# Mutating an antibody against an N-acetyltransferase

The target, an N-acetyltransferase: MYLRPILPLDRDPLAHLVRRIENFNTSEVDIALELIDEAVQKKDQSSYKIIVALEPEGEEERILGYICFGKTPMTEHTYDLYWIAVDPERRGRGVGNQLLKAMEESLRHNGGRTIRVETSSRETYDGTLEFYTNTGFIMVGRIPKFYQENDDLIILCKTL

The starting antibody Fv, with heavy and light chains each numbered sequentially: VH: QVQLVQSGAEVKKPGSSVKVSCKVSGGTDDDYYINWVRQAPGQGLEWMGRIYLGWVLTNYAQKFQGRVTITADESTSTAYMELSSLRSEDTAVYYCAREDVYDNDIIWGQGTMVTVSS VL: DIQMTQSPSSLSASVGDRVTITCQASQDISNYLNWYQHKPGKAPNLLISDASNLQTGVPSRFSGSGSGTHFTFTISSLQPEDIATYYCQHERRGPSWTFGQGTKLEIK

A model of the two together, with the target as the first chain:
């Protein structure tokens, strides 16, 4: 397994991966693809940075997962983690942890000090919340009914 | 007219470390890799690793994992390769090579001779 | 890992001769194979990319062909300045560059 920045040729494989994420609804898939499309189209001018994890599969390469992040506007040292997704058929191999570690190393090099992530309180996101907690994120806020009646915004941060 | 200029030749003792620099001039963007390749006397070319200069994302050859560290300073457009725990078989000429992400252009530095002797 | 095996390891030829060097990959690498010329005291010089694409400024006597696992590099009429070691090199969509062991070319 190795990591690299996203390339235009990754767009369609990443779209296929995102559509297979079981807990993503149609709106979440559409938003994830919008960020992927901007990263591919605007390249180094994009506000969204994407690292892709890959491995050899026969004569080709297979995408195992990706992480999408960007600078938090109006801040000196804060970054948002927008999306992290691992191919459901490739889980349990540490892909998410390696993607996060690579993002953290890049952010430290660029003077980053804080990572903010926002997630849903829905039960379908319990695994996501556990991932952030187990990788050193701390819940710093909860906004009741932010998305809808039974769906709060959970805010977590990690200090680098 | 992109050019790569490497630091000068070095003589090192076994067990020490060496850090070779590679300054890129004349480029217009950060969307490139700096690759490091070495050649020991009487041997072929051997890839050691690379860094993506835009985000400082690295990849290493398995043989050098744990001994090589590749870093970059974007403000000076300079990449560095540090090889630790030097042995006599690490005596080689070390090259940096700029690989454009989108155009597959490759431009080489002049090479840096590193001699490891007791 | 993909291994690249060049043949021959060394070669001696006369000015004007046709020279052929082969490179065999341990796995199918499509056309993702480059050819380099390396002269002592100089940096490696890319001659041919993607099996057959001659780089700008490289003399037309140099050519390459092949795909999959078998590749050939040809100098149609050897010149005195072609004394060098020649390397095949693979770069697939992975991070690594893999070089053949090299072919040392000398003039008789």
């Amino acid at each position: 397994m190795y990591l690299r920045p996203i390339l235009p040729l990754d767009r369609d494989p990443l779209a296929h991966l995102v559509r297979r994420i079981e807990n993503f609804n149609t709106s979440e898939v559409d938003i994830a693809l919008e960020l992927i499309d901007e990263a591919v189209q605007k390249k180094d001018q994009s506000s969204y940075k994407i690292i892709v994890a890959l491995e050899p599969e026969g004569e080709e390469e297979r995408i195992l997962g990706y992480i999408c992040f960007g600078k938090t506007p109006m801040t000196e040292h804060t970054y948002d983690l927008y999306w992290i997704a691992v191919d459901p058929e490739r889980r349990g191999r540490g892909v998410g942890n390696q993607l996060l570690k690579a993002m953290e190393e890049s952010l430290r090099h660029n003077g980053g000090r804080t990572i903010r992530v926002e997630t849903s309180s829905r039960e379908t996101y319990d695994g996501t919340l556990e991932f952030y907690t187990n990788t050193g994120f701390i819940m710093v806020g909860r906004i009741p009914k932010f998305y809808q009646e039974n769906d709060d915004l959970i805010i977590l941060c990690k200090t680098l | 007219q992109v050019q790569l200029v490497q630091s000068g030749a070095e003589v090192k003792k076994p067990g020490s470390s060496v850090k070779v620099s590679c300054k890129v001039s004349g480029g217009t963007d950060d969307d490139y890799y700096i690759n490091w390749v070495r050649q020991a006397p009487g041997q072929g070319l051997e890839w050691m690793g690379r860094i993506y200069l835009g985000w400082v994302l690295t990849n290493y050859a398995q043989k050098f994992q744990g001994r090589v560290t590749i870093t970059a300073d974007e403000s000076t457009s300079t990449a560095y390769m540090e090889l630790s725990s030097l042995r006599s078989e690490d005596t080689a000429v070390y090259y940096c090579a700029r690989e454009d992400v989108y155009d597959n252009d490759i431009i080489w530095g002049q090479g840096t001779m590193v001699t490891v002797s007791s | 890992d993909i291994q690249m095996t060049q043949s021959p390891s060394s070669l001696s030829a006369s000015v004007g001769d046709r020279v052929t060097i082969t490179c065999q990959a341990s796995q199918d690498i499509s056309n993702y194979l480059n050819w380099y010329q390396h002269k002592p005291g100089k940096a490696p010089n890319l001659l041919i990319s993607d099996a057959s694409n001659l780089q700008t400024g490289v003399p037309s006597r140099f050519s390459g062909s092949g795909s999959g696992t078998h590749f050939t590099f040809t100098i149609s009429s050897l010149q005195p300045e072609d004394i060098a070691t020649y390397y095949c090199q693979h770069e697939r969509r992975g991070p690594s560059w893999t070089f053949g062991q090299g072919t040392k070319l000398e003039i008789k």

All structures and binding outcomes here were computed rather than measured.

## 1. Heavy V56->S and heavy L57->R

With heavy V56->S and L57->R, the predicted interaction was severely undermined. In the starting design, which served as the first template, heavy V56 rested against target H109, and heavy L57 against target R4, P5 and I51. The candidate could not be placed reliably. An arginine near target R4 may have been repelled, but neither mutation was tested alone.

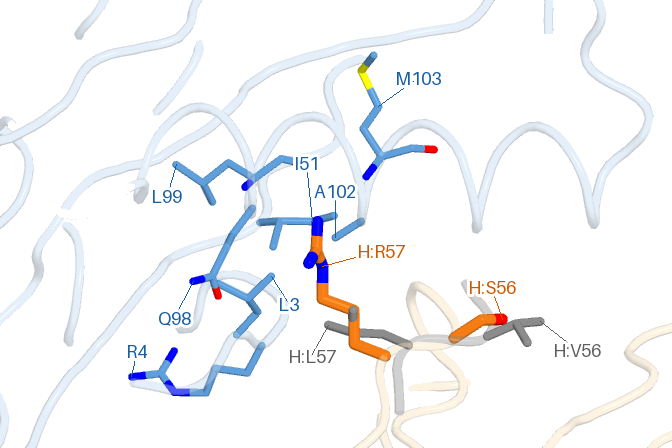
Heavy V56->S and L57->R overlaid on the template's pose, with old side chains gray, new ones orange and target residues, including R4 and I51, blue. Dashes in these pictures mark polar contacts in a single prediction; the text goes by what most predictions agree on, which may be fewer bonds.

## 2. Light R93->N and light P95->L

The candidate with light R93->N and P95->L was modelled as a badly compromised binder. Light R93 had only grazed target E61, while light P95 lay against target Y2. No dependable pose emerged. Losing the rigid proline may have loosened CDR-L3, although either change could have been responsible.

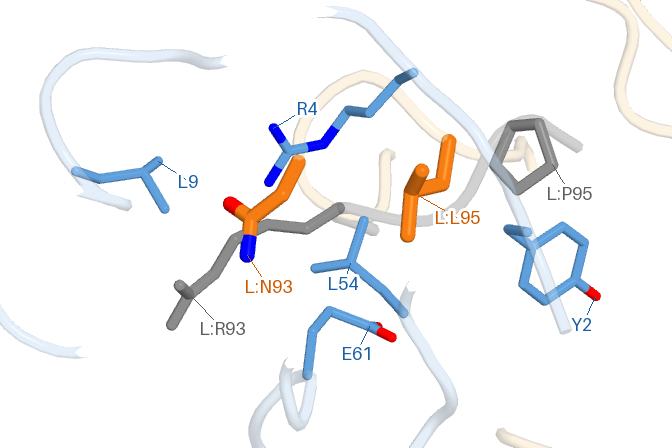
Light R93->N and P95->L with target Y2, R4 and E61.

## 3. Light R92->G

The light R92->G candidate kept roughly the predicted strength of the template. Arginine and glycine both only brushed target E59, suggesting that the long side chain contributed little. Nearby, light Y32 settled against target E59, light D28 escaped that residue's like charge, and light G94 lost its hydrogen bond to target E61. The mutation was not kept.

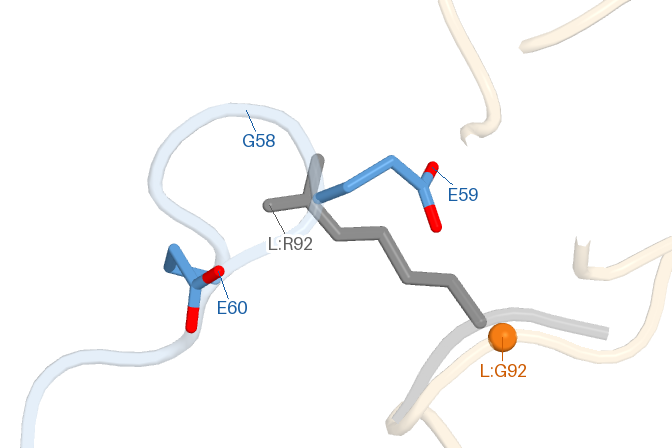
Light R92->G beside target G58, E59 and E60.

## 4. Light G94->Y

Light G94->Y sharply weakened the modelled interaction. The glycine's backbone had hydrogen-bonded to target E61, and with tyrosine there was no trustworthy pose. Glycine allows backbone angles and close approaches that other residues resist, which this turn of CDR-L3 may have needed.

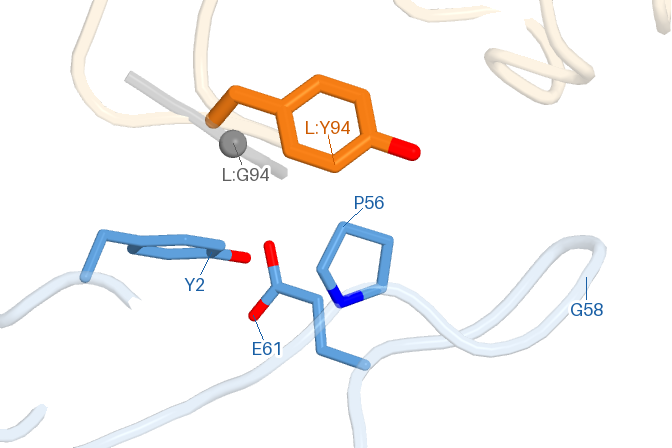
Light G94->Y with target Y2, P56, G58 and E61.

## 5. Light R92->Y

Candidate light R92->Y behaved as a poorer binder in the prediction. Where arginine had made only glancing contact, tyrosine formed a hydrogen bond to the backbone of target E59. That apparent gain left the decline unexplained.

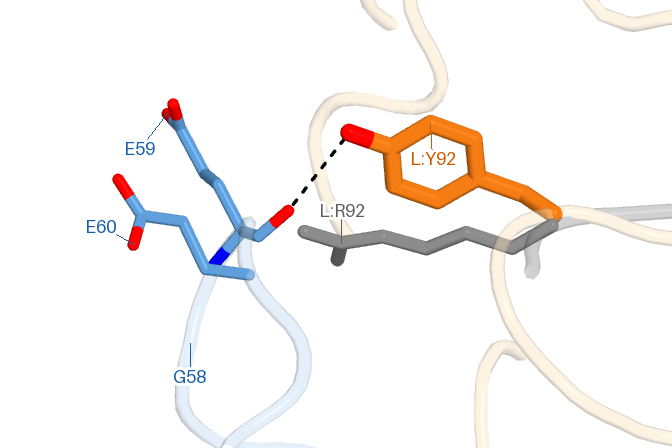
Light R92->Y beside target G58, E59 and E60.

## 6. Heavy D29->S and heavy E99->Q

The candidate carrying heavy D29->S and E99->Q gained predicted strength over the template. Heavy D29 had lacked a steady partner, whereas serine hydrogen-bonded to target D44, plausibly because a neutral hydroxyl can approach an acid more easily than another acid can. Heavy W55 also came to rest against target S106.

Heavy position 99 made no lasting target contact in either form, but removing its charge could have helped indirectly. Both mutations entered the template.

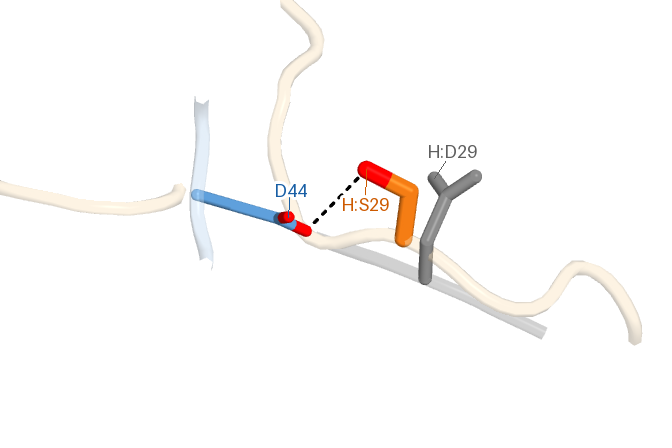
Heavy D29->S with target D44.

## 7. Heavy Y102->F and light D28->N

Heavy Y102->F and light D28->N together undermined the computed interaction. Without its hydroxyl, the ring at heavy 102 still met target P8 and K43 but left L7, and heavy L57 lost touch with target P5. Light N28 stayed against target E59, now without the like charge. The thinner nonpolar packing was a possible cause.

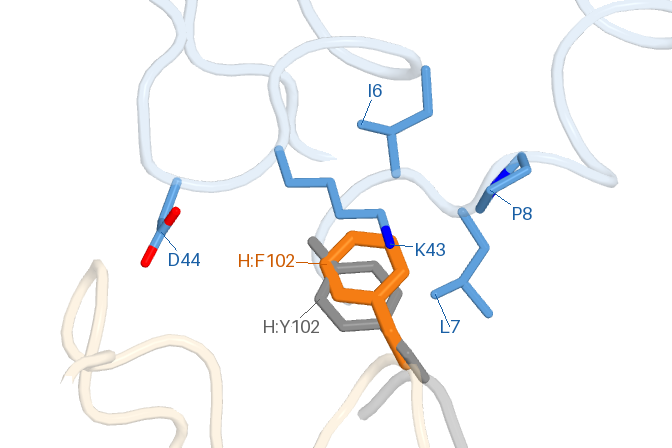
Heavy Y102->F among target L7, P8 and K43.

## 8. Light D28->N

Light D28->N alone gave a binder predicted to be about equivalent to the template. The amide replaced a like-charge pairing with a hydrogen bond to target E59, while heavy W55 slipped off target S106. This neutral result pointed to heavy Y102->F as the likelier liability in the previous pair. The template stayed unchanged.

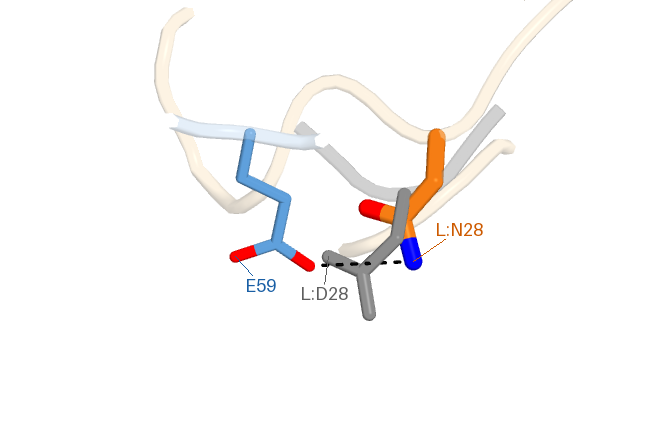
Light D28->N next to target E59.

## 9. Heavy N59->R

The heavy N59->R candidate lost a great deal of predicted strength against the template. Asparagine had skimmed target Y2 and L3, and the arginine version found no convincing pose. There may have been too little room beside that target strand for a long, charged side chain.

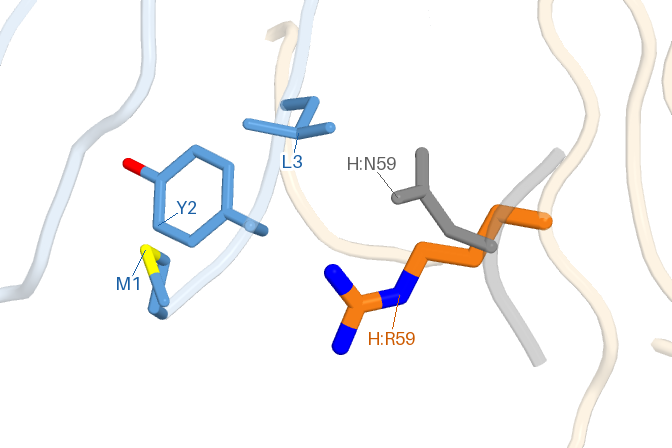
Heavy N59->R near target M1, Y2 and L3.

## 10. Heavy V101->D and light P95->F

With heavy V101->D and light P95->F, the modelled interaction was greatly weakened. Heavy V101 had lightly touched target L7 in this template, and aspartate only brushed target L7 and K43. Phenylalanine gave up the proline's contact with target Y2 for P56 and E61.

Despite new hydrogen bonds elsewhere, heavy S29 and D31 lost their hold on target D44. Either a charge beside leucine or a reshaped CDR-L3 could have been costly.

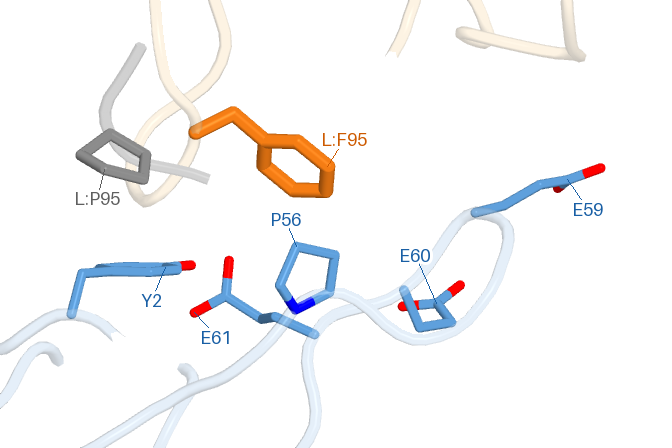
Light P95->F with target Y2, P56 and E61, the template overlaid on the new pose.

## 11. Heavy R50->V and heavy Y52->M

The candidate with heavy R50->V and Y52->M was predicted to be a much poorer binder. Valine lost the arginine's faint contacts with target Y2, L3 and R4, and methionine lay against target R4 instead of P5. Contacts with target D44, S106 and L7 also fell away. Aromatic rings stack well on proline, so losing the tyrosine may have mattered, though its effect was not isolated.

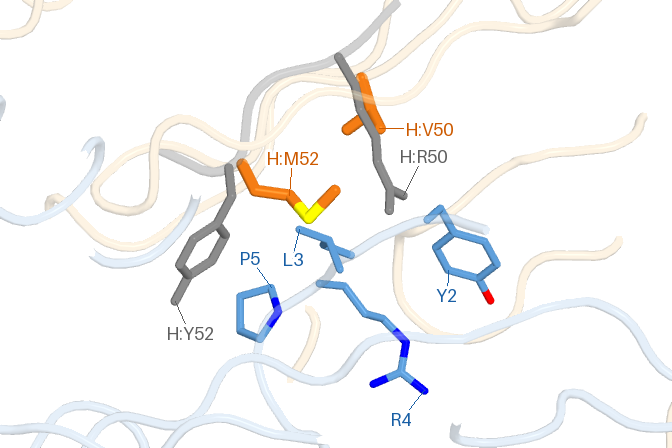
Heavy R50->V and Y52->M along target Y2, L3, R4 and P5.

## 12. Heavy L57->E and light G94->K

The heavy L57->E and light G94->K candidate fell far below the template in computed strength. Glutamate left target R4 and P5, lying against Y2 and L3 and hydrogen-bonding to the latter's backbone. Lysine traded the glycine's hydrogen bond for a salt bridge with target E61 and a bond to the backbone of target E59.

However, the pose shifted, and heavy S29 and D31 parted from target D44. The new polar contacts apparently could not make up for that rearrangement.

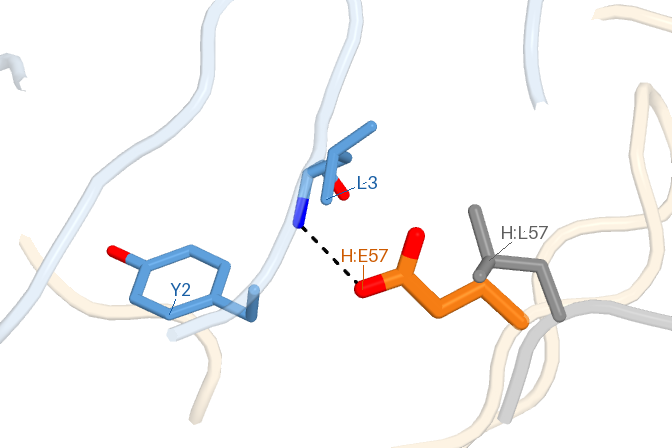
Heavy L57->E with target Y2 and L3, the template overlaid on the new pose.

## 13. Light D28->F

Light D28->F left the predicted interaction essentially undisturbed. Phenylalanine leaned on target E59 as aspartate had, minus the like charge. As with asparagine, removing the charge brought no clear benefit, suggesting that the repulsion was mild. The mutation was not carried forward.

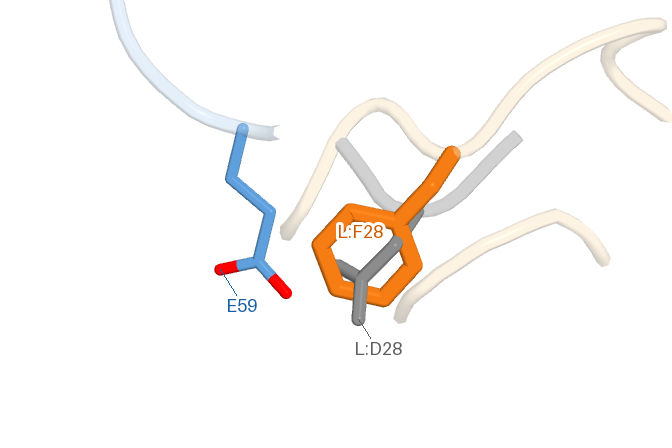
Light D28->F next to target E59.

## 14. Heavy V56->K and light R93->Y

The candidate with heavy V56->K and light R93->Y was modelled as a compromised binder. Lysine kept the valine's contact with target H109. Light R93 had rested on target E59 and hydrogen-bonded to the backbone of G58; tyrosine moved that bond to target E59 and also reached E61. Removing a positive charge from beside this acidic stretch may have hurt, as might placing one beside a histidine.

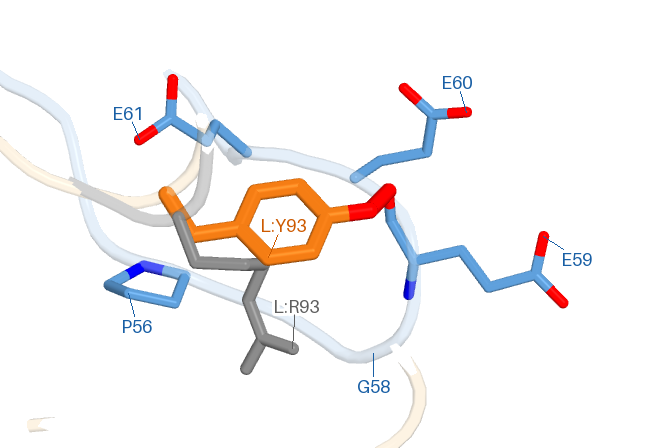
Light R93->Y with target G58, E59 and E61.

## 15. Heavy Y102->R

The heavy Y102->R candidate lost predicted strength against the template. Tyrosine had covered target L7, P8 and K43, whereas arginine kept only K43 and brought a like charge close to it. Heavy D30 also drew near target D44, another like-charge pairing. The site appeared to prefer a neutral ring spanning the nonpolar patch.

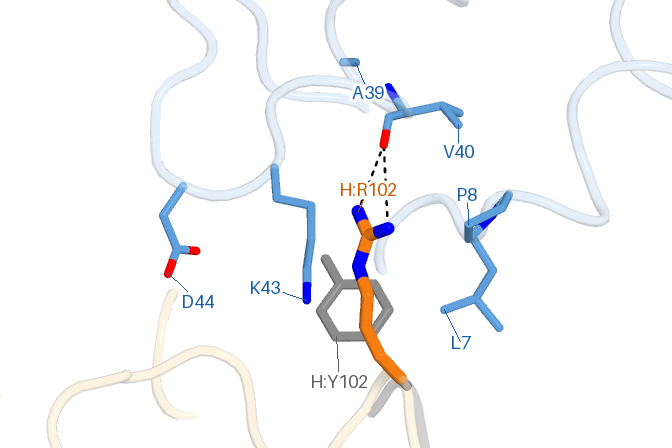
Heavy Y102->R among target L7, P8, K43 and D44.

## 16. Heavy W55->L

Due to heavy W55->L, the predicted interaction was reinforced. Tryptophan had spread across target P5, K49, I50, I51 and S106. Leucine kept target K49 and I51, newly reached F69, and restored the starting design's backbone hydrogen bond to target S106. The smaller, branched side chain probably fitted this hydrophobic spot more snugly, and the mutation joined the template.

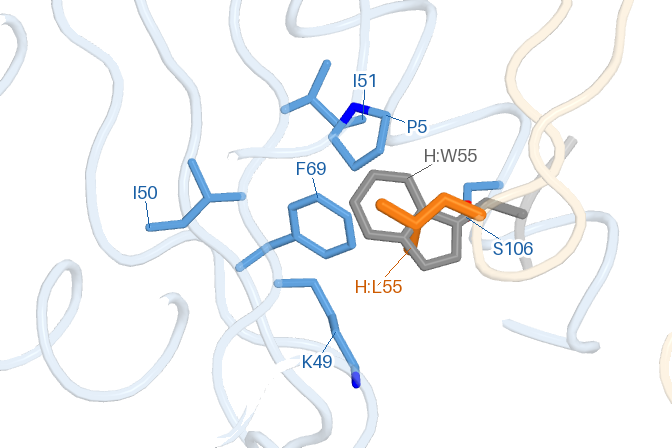
Heavy W55->L with target K49, I51, F69 and S106.

## 17. Heavy V56->N and heavy V101->H

The candidate with heavy V56->N and V101->H behaved as an improved binder in the prediction. Asparagine stayed against target H109. Histidine kept the valine's contact with target L7, added P5, and hydrogen-bonded to the backbone of target P5 and I6, as a ring with polar nitrogens is equipped to do.

Heavy L55 also reached target P5, and heavy E74 in the framework bonded to target H109, although heavy S29 lost its bond to target D44. The histidine offered the more visible explanation, but neither mutation was tested alone. Both were kept.

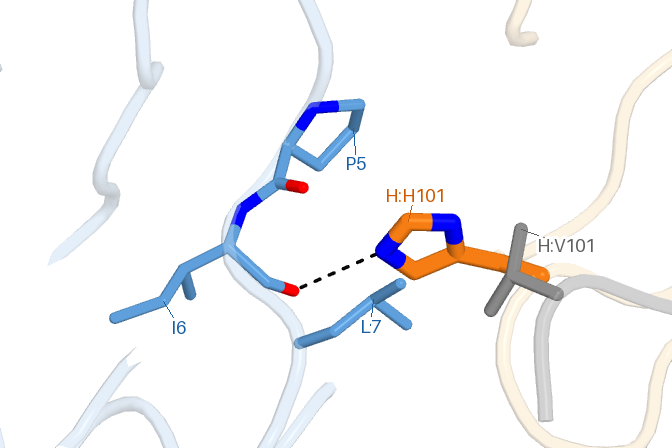
Heavy V101->H with target P5, I6 and L7.

## The final design and what the target wants

Candidate 17 was the best overall and was predicted to bind far better than the start, with a confidently modelled interface. It carried heavy D29->S, W55->L, V56->N, E99->Q and V101->H, and an unchanged light chain.

Its sequence: VH: QVQLVQSGAEVKKPGSSVKVSCKVSGGTSDDYYINWVRQAPGQGLEWMGRIYLGLNLTNYAQKFQGRVTITADESTSTAYMELSSLRSEDTAVYYCARQDHYDNDIIWGQGTMVTVSS VL: DIQMTQSPSSLSASVGDRVTITCQASQDISNYLNWYQHKPGKAPNLLISDASNLQTGVPSRFSGSGSGTHFTFTISSLQPEDIATYYCQHERRGPSWTFGQGTKLEIK

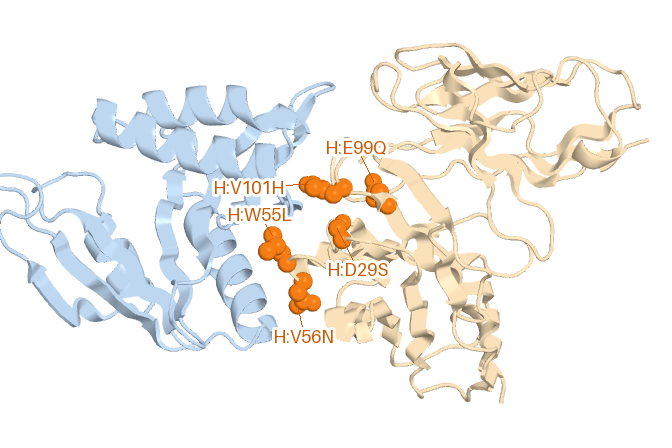
The final complex, with the target pale blue, the binder pale orange and side chains that differ from the start as orange spheres.

The predictions favored an interface carried mainly by the heavy chain. In CDR-H2, that meant leucine at heavy 55 against target I51 and F69, with heavy Y52 retained on target P5 and heavy L57 on target R4, P5 and I51. In CDR-H3, they favored tyrosine at heavy 102 across target L7, P8 and K43. Histidine at heavy 101, bonding to the target backbone, was favored jointly with asparagine at heavy 56, and neutral polar residues at heavy 29 and 99 were likewise favored as a pair.

On the light chain, the predictions favored keeping R93, G94 and P95 against target G58, E59, E61 and Y2, though only the glycine was tested alone. Light 28 tolerated both an amide and an aromatic ring.

The changes they disfavored most directly were arginine at heavy 59 or 102 and tyrosine at light 92 or 94. New charges at heavy 56, 57 or 101 also fared poorly, always alongside another mutation. Overall, an added hydrogen bond or salt bridge was no guarantee of stronger predicted binding, and the candidates that advanced all kept nonpolar side chains at heavy 55 and 57 and tyrosines at heavy 52 and 102.